The target is a bacterial nucleotidyltransferase domain-containing protein, or possibly one domain of it. Its binding site centres on an exposed strand edge, flanked by hydrophobic side chains and acidic patches.

Target sequence: MNAQTHNISRLIRKNVNEIDDNAEIILYGSRARGDERIDSDWDILVLTDYPVSLEKEKIFRDKLYTLEINDTI

Starting minibinder, 87 residues: MKIYLSNKEEASVPYVLKKSIKKGNTKEEAIKKIEKGKKYKLIYDGYMYTIKDVSYDEDKKIFKFISDKGLIITKSLEDLEDLIRLN

Folding the sequences together gives this model.
Amino acid sequence: MNAQTHNISRLIRKNVNEIDDNAEIILYGSRARGDERIDSDWDILVLTDYPVSLEKEKIFRDKLYTLEINDTI
Amino acid sequence: MKIYLSNKEEASVPYVLKKSIKKGNTKEEAIKKIEKGKKYKLIYDGYMYTIKDVSYDEDKKIFKFISDKGLIITKSLEDLEDLIRLN
Repeated sequence: MNAQTHNISRLIRKNVNEIDDNAEIILYGSRARGDERIDSDWDILVLTDYPVSLEKEKIFRDKLYTLEINDTI
Repeated sequence: MKIYLSNKEEASVPYVLKKSIKKGNTKEEAIKKIEKGKKYKLIYDGYMYTIKDVSYDEDKKIFKFISDKGLIITKSLEDLEDLIRLN
């Protein structure tokens, strides 16, 4: 995993853990394969111990959206 | 940034399959572990699908996934999505 991916992954981990310290965080897509382009998206799967809902998904999405805007991801 | 939320009991099909095969299980044994009481998730072309059926064609060496909406996805073991756990 390259340095950019390491730095962004750390930020993702920090922000997800602020919502749910027990969540598992999985990177997938081109950045996990290593064939990403500079403008490739970040594909994140968050695994929780509780049932999924659209409301909870929005909480994680809003948190990571704020991260993306503030850190120019 | 695309974020999908899933329950650990609904873990990603590629993750479960690759982990089981790495431990020495056959493809059929790996599939049986998924089919017994967990909802399947598969990320394909940037979207997450709920998979209702998984099978393996030994002759062609491909997995066949059928989504709950009827989409058919085929992938070899090598083509299954690479997944990196960040924590």

The starting binder pairs its first strand with the target's backbone from W42 to T48, while its tail runs along target I25 to L27. All structures and binding effects here are computed, and only experiments could confirm them. Each trial edits the running best and is compared with it.

What happens to binding in the I43V, R85Q variant?

Result: It likely stays put. Binder strand residue 43 still touches target Y28, while tail residue 85 trades its salt bridge to target E24 for a hydrogen bond. That charge pair seems dispensable.

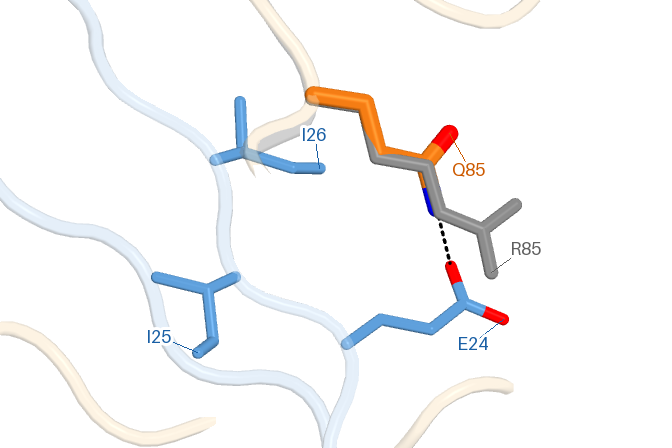
R85Q near target E24, with the old side chain gray, the new one orange and target residues blue. Dashes in these pictures mark polar contacts in a single prediction; the discussion ignores those that don't recur across predictions.

Assume K8E and I84M are introduced. Is binding predicted to drop?

Result: No, it is predicted to stay level. Binder loop residue 8 loses its salt bridge to target D49 and only grazes T48. In the tail, methionine adds packing against target M1 and L27, possibly compensating.

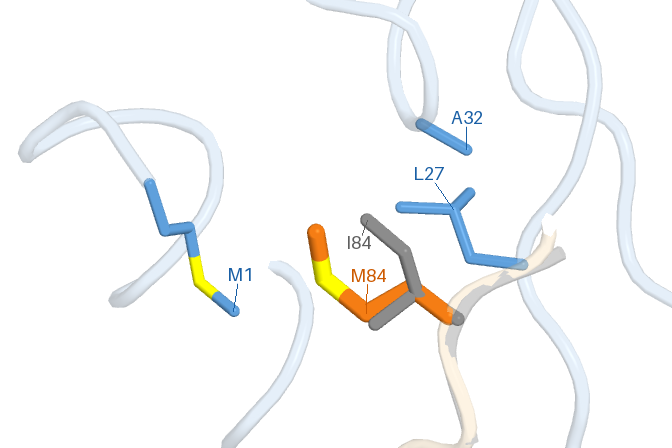
I84M beside target M1, L27 and A32.

Is K8R with R85F a neutral change for binding?

Result: Yes, it is predicted to be neutral. Arginine at 8 pairs with both target E24 and D49, but phenylalanine at 85 gives up the tail's bridge to E24 and finds no lasting partner.

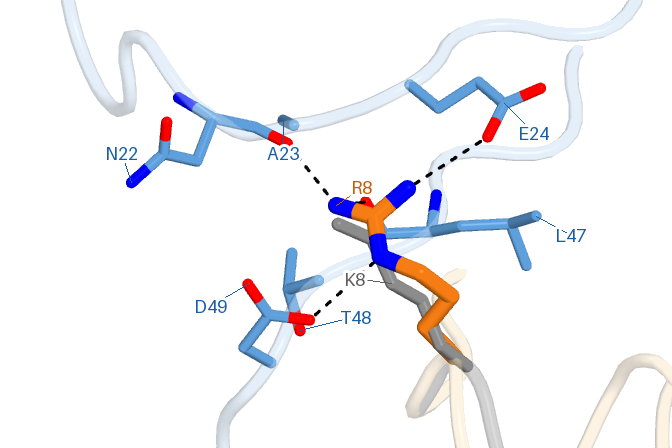
K8R among target E24, T48 and D49.

Gain, loss or no change from R85Y?

Result: No predicted change. Tyrosine leaves target E24 and rests on I26. Made alone, this edit suggests that the binder needs no positive charge at 85.

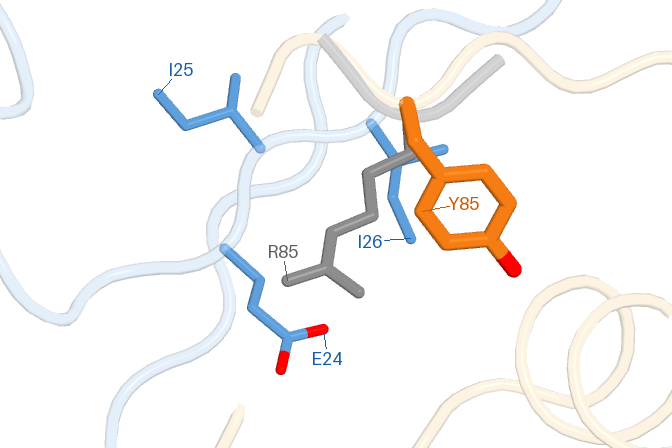
R85Y near target E24 and I26.

Could you say whether the binder attaches better after L5Y and E81D?

Result: No, it is expected to attach about as before. In the first strand, tyrosine keeps leucine's contacts with target V46, V52, E57 and F60, so this largely hydrophobic patch apparently accepts a ring. The shorter helix residue D81 still pairs with target R33.

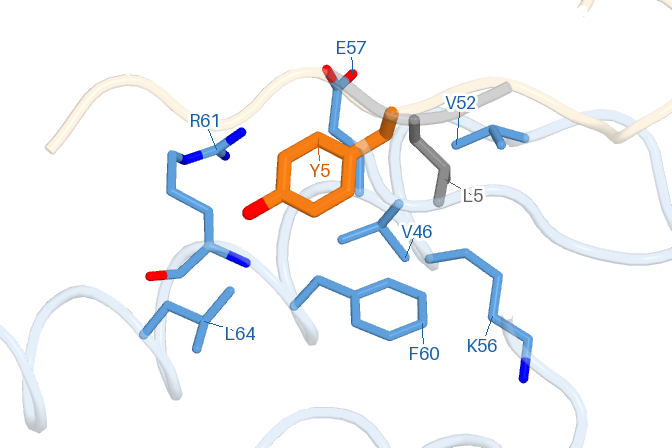
L5Y among target V46, V52, F60 and R61.

Is the K2R, K8R variant predicted to improve on the running best?

Result: No, it is roughly equal. Binder R2 adds salt bridges to target D41 and D43, and R8 adds one to E24, while binder E81 loses its bridge to R33. Solvent competition may limit what such charge pairs contribute. The starting design remains the running best.

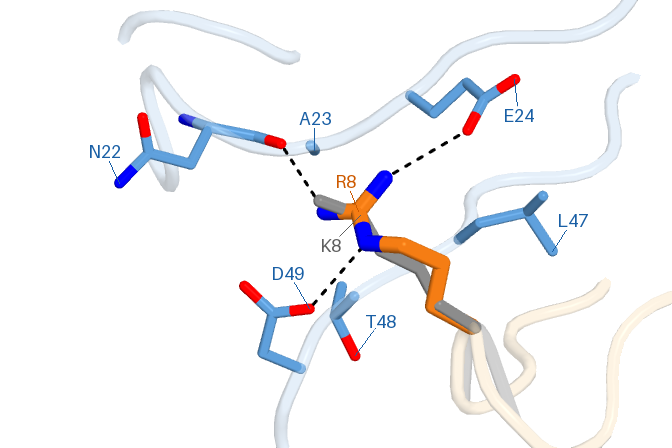
K8R between target E24 and D49.

What happens to binding with N7Y and S12N?

Result: It likely goes up, and both edits are carried forward. At the end of the first strand, tyrosine replaces hydrogen bonds to the target backbone with packing against D49, Y50 and P51. Binder loop residue 12 now sits more closely against target L45. Either added surface could explain the gain.

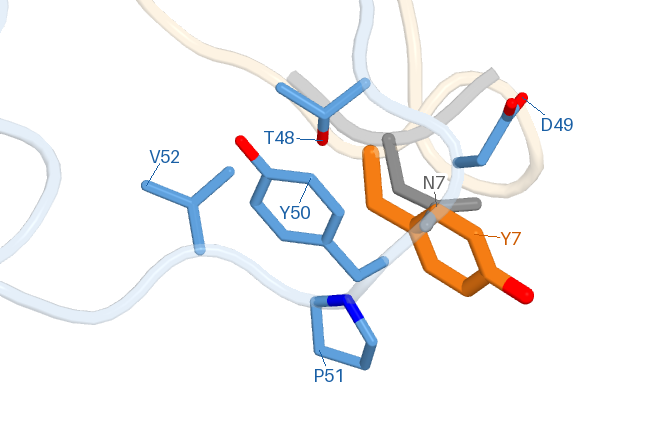
N7Y beside target D49, Y50 and P51.

Assume L5E and L83W are introduced. Is binding predicted to drop?

Result: Yes, it is predicted to drop sharply, leaving no reliable pose. Binder L5 lay against target V46, V52 and F60, and helix residue L83 against I26 and Y28. Charge enters one patch and bulk the other, but their effects cannot be separated here.

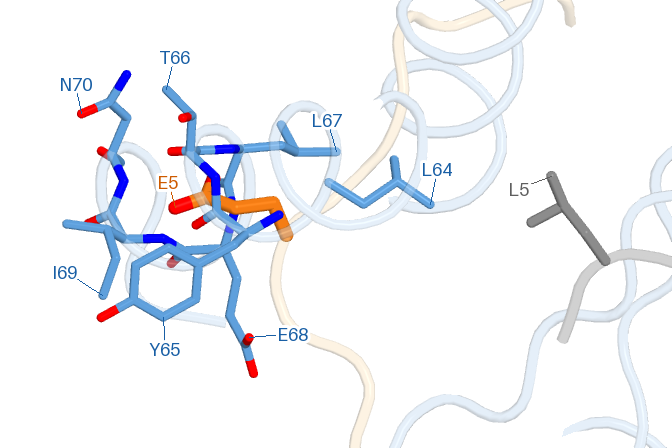
L5E, laid onto the earlier pose, with target L64 through N70.

Is Y4W a neutral change for binding?

Result: Yes, neutral in the prediction. Tryptophan adds packing and a hydrogen bond with target Y28, and retains the backbone bonds to I44 and V46. Strand pairing may matter more here than the side chain.

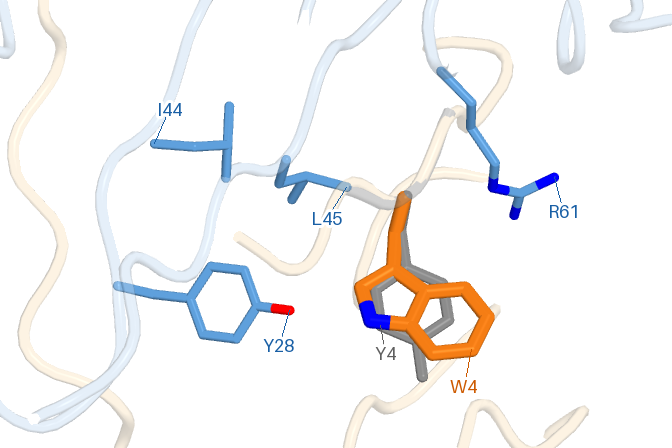
Y4W near target Y28 and I44.

Gain, loss or no change from E9K with L83W?

Result: No predicted change. Binder loop residue 9 stays clear of the target, while W83 keeps target I26 and Y28 and also reaches L45. Tryptophan therefore seems insufficient by itself to explain the earlier collapse.

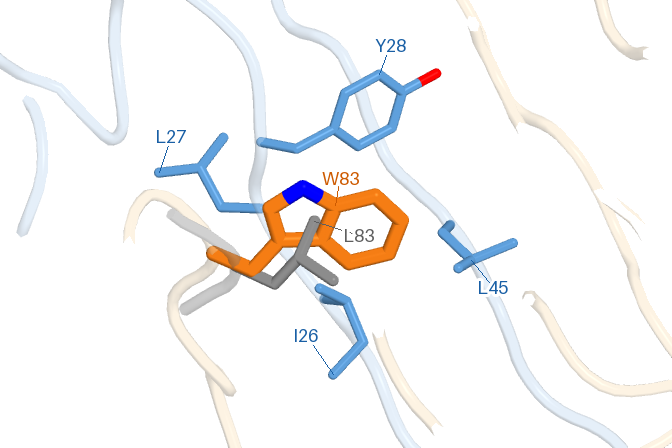
L83W against target I26, Y28 and L45.

Would the binder attach better after L5G and L86A?

Result: No, it is expected to attach far less well, and its placement becomes uncertain. Glycine removes the side chain covering target V46, V52 and F60, while alanine trims the tail's leucine, which touched S9, R13, I25 and L27. Either loss, or glycine's flexibility within a strand, could contribute.

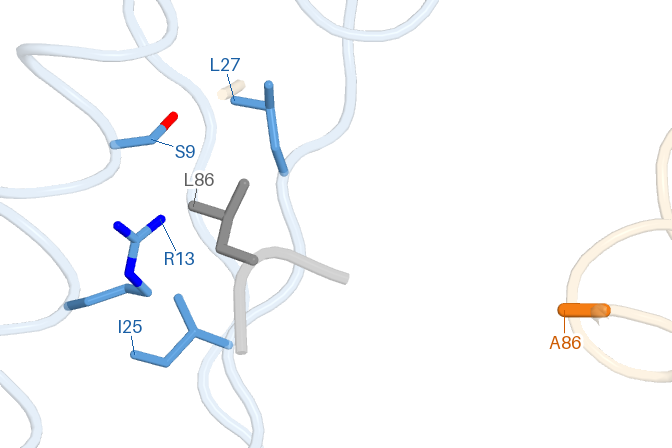
L86A, laid onto the earlier pose, near target S9, R13, I25 and L27.

Is K8L predicted to improve on the running best?

Result: No, it is a predicted step backward, without a dependable pose. Binder K8 formed a backbone bond to target T48 and a salt bridge to D49. Since glutamate was tolerated in an earlier pair, leucine's greasiness at a polar site may matter more than the lost positive charge.

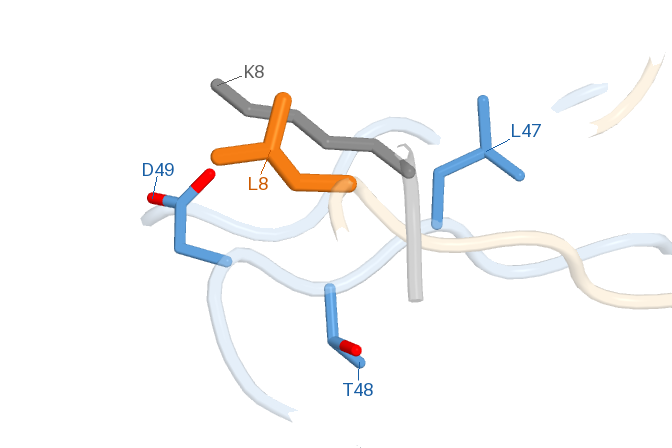
K8L, laid onto the earlier pose, near target L47, T48 and D49.

What happens to binding with Y15E and L86I?

Result: It likely goes down a long way, and no trustworthy pose emerges. Binder helix residue Y15 covered target I26 and L47, a hydrophobic surface that probably suits glutamate poorly. Isoleucine also changes the tail's shape beside target I25 and L27, so the cause remains unresolved.

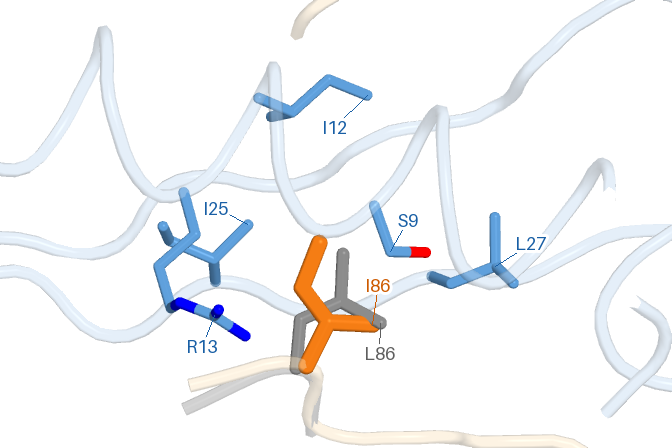
L86I near target R13, I25 and L27.

Assume Y4I and Y7K are introduced. Is binding predicted to drop?

Result: No, it is predicted to stay level. Binder I4 preserves the strand pairing and touches target L45. K7 loses target P51 but still lies along D49 and Y50, so a ring at 7 appears optional.

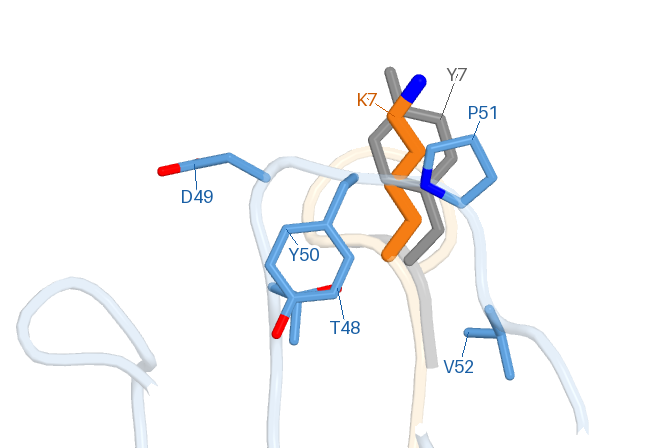
Y7K beside target D49, Y50 and P51.

Is S6V with D82N a neutral change for binding?

Result: No, it is predicted to be beneficial, and both edits join the running best. Valine, which favors strands, keeps the backbone bonds and adds packing against target L45 and L47. Binder helix residue 82 touches target R33 as before. Valine is the more plausible contributor, though it is not tested alone.

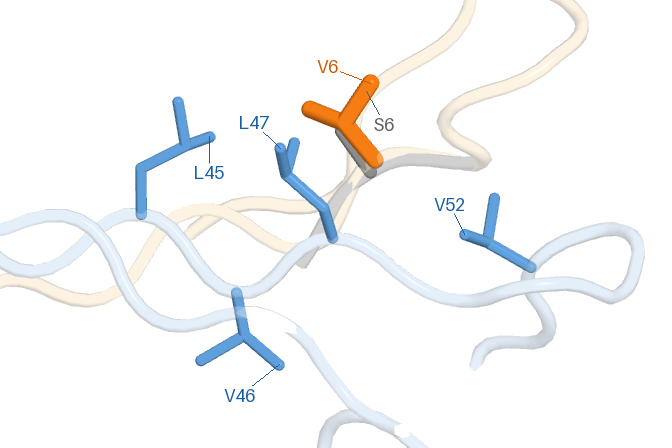
S6V against target L45 and L47.

Gain, loss or no change from N12Y?

Result: A predicted gain, and the edit is kept. Binder N12 now only brushes target L47, whereas tyrosine lies against both L45 and L47. The larger ring probably helps by covering this hydrophobic face of the target's strand.

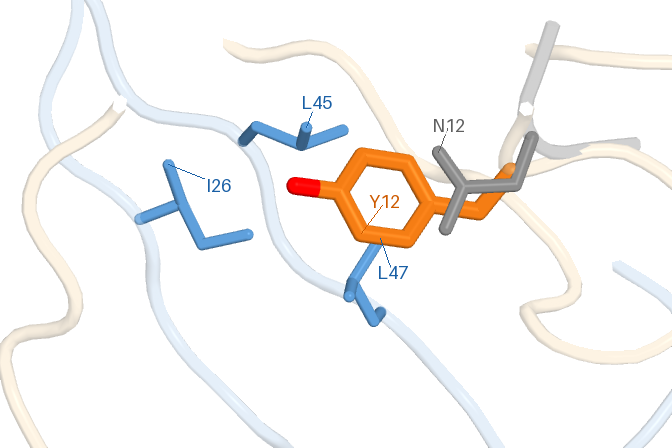
N12Y near target I26, L45 and L47.

Could you say whether the binder attaches better after L5E alone?

Result: No, it is expected to attach about as before. Glutamate loses target V46 and T48 but still touches V52, E57 and F60. The earlier collapse may have required L83W as well, or the edits kept since may cushion the change. The running best retains leucine.

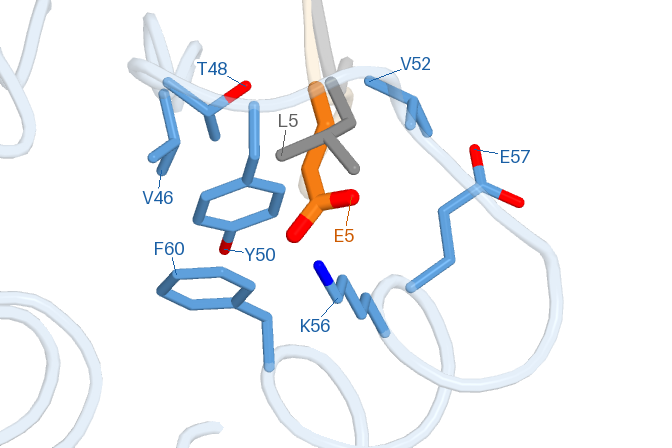
L5E among target V46, V52, E57 and F60.

Is the D45L, L86R variant predicted to improve on the running best?

Result: Yes, it is a predicted improvement, and both edits are kept. The pose shifts, and binder loop residue 45 goes from grazing target E57 and R61 to grazing R33. Binder R86 gives up the old contacts with target S9, R13, I25 and L27, while binder I43 reaches I26. Neither new side chain's contacts explain the gain, which may come from the rearrangement.

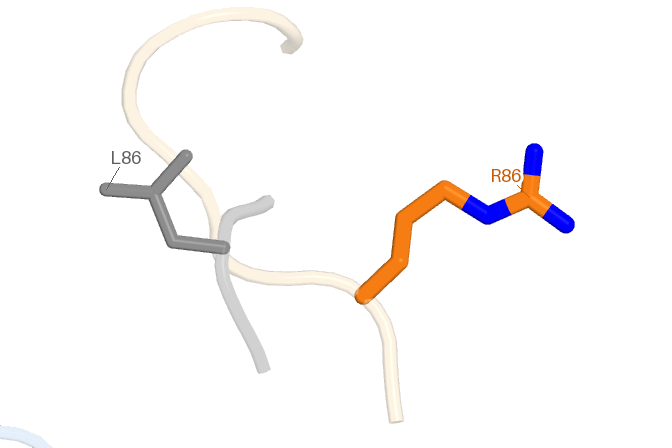
L86R, with the old binder laid onto the new pose and no target residue close enough to draw.

The overall best design carries S6V, N7Y, N12Y (originally serine), D45L, D82N and L86R. It has a confidently modelled interface and is predicted to bind far better than the start.

Its sequence: MKIYLVYKEEAYVPYVLKKSIKKGNTKEEAIKKIEKGKKYKLIYLGYMYTIKDVSYDEDKKIFKFISDKGLIITKSLEDLENLIRRN

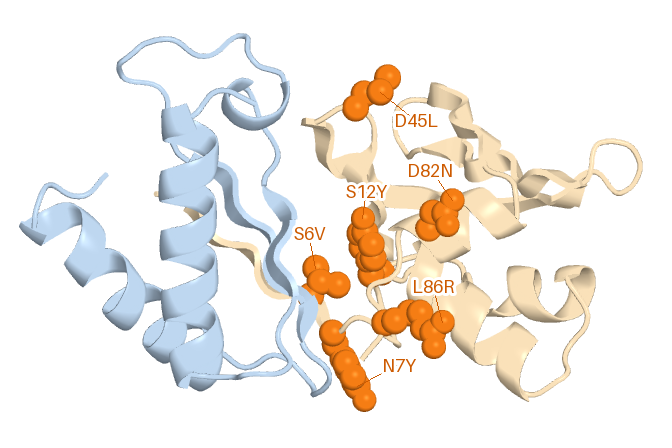
The whole final complex, with the target pale blue, the binder pale orange and side chains that differ from the start as orange spheres.

The predictions favor a binder whose residues 2, 4, 6 and 8 pair through their backbone with target W42, I44, V46 and T48. Alongside, binder M1, I3 and L5 cover the surface around target I44, V52, F60 and L64. Target L45 and L47 suit hydrophobic partners, namely valine at binder position 6 and tyrosine at 12, supported by Y15. Binder position 7 takes tyrosine or lysine against target D49 and Y50, and position 8 favors a long polar side chain. In the final pose, binder I43 and G46 to M48 engage target I26, Y28, G29 and R33, and the tail is no longer part of the interface.

Extra salt bridges bring no predicted gain in these trials. The predictions argue against leucine at binder position 8, and against the pairs L5E with L83W, L5G with L86A, and Y15E with L86I, although no single edit within those pairs can be blamed.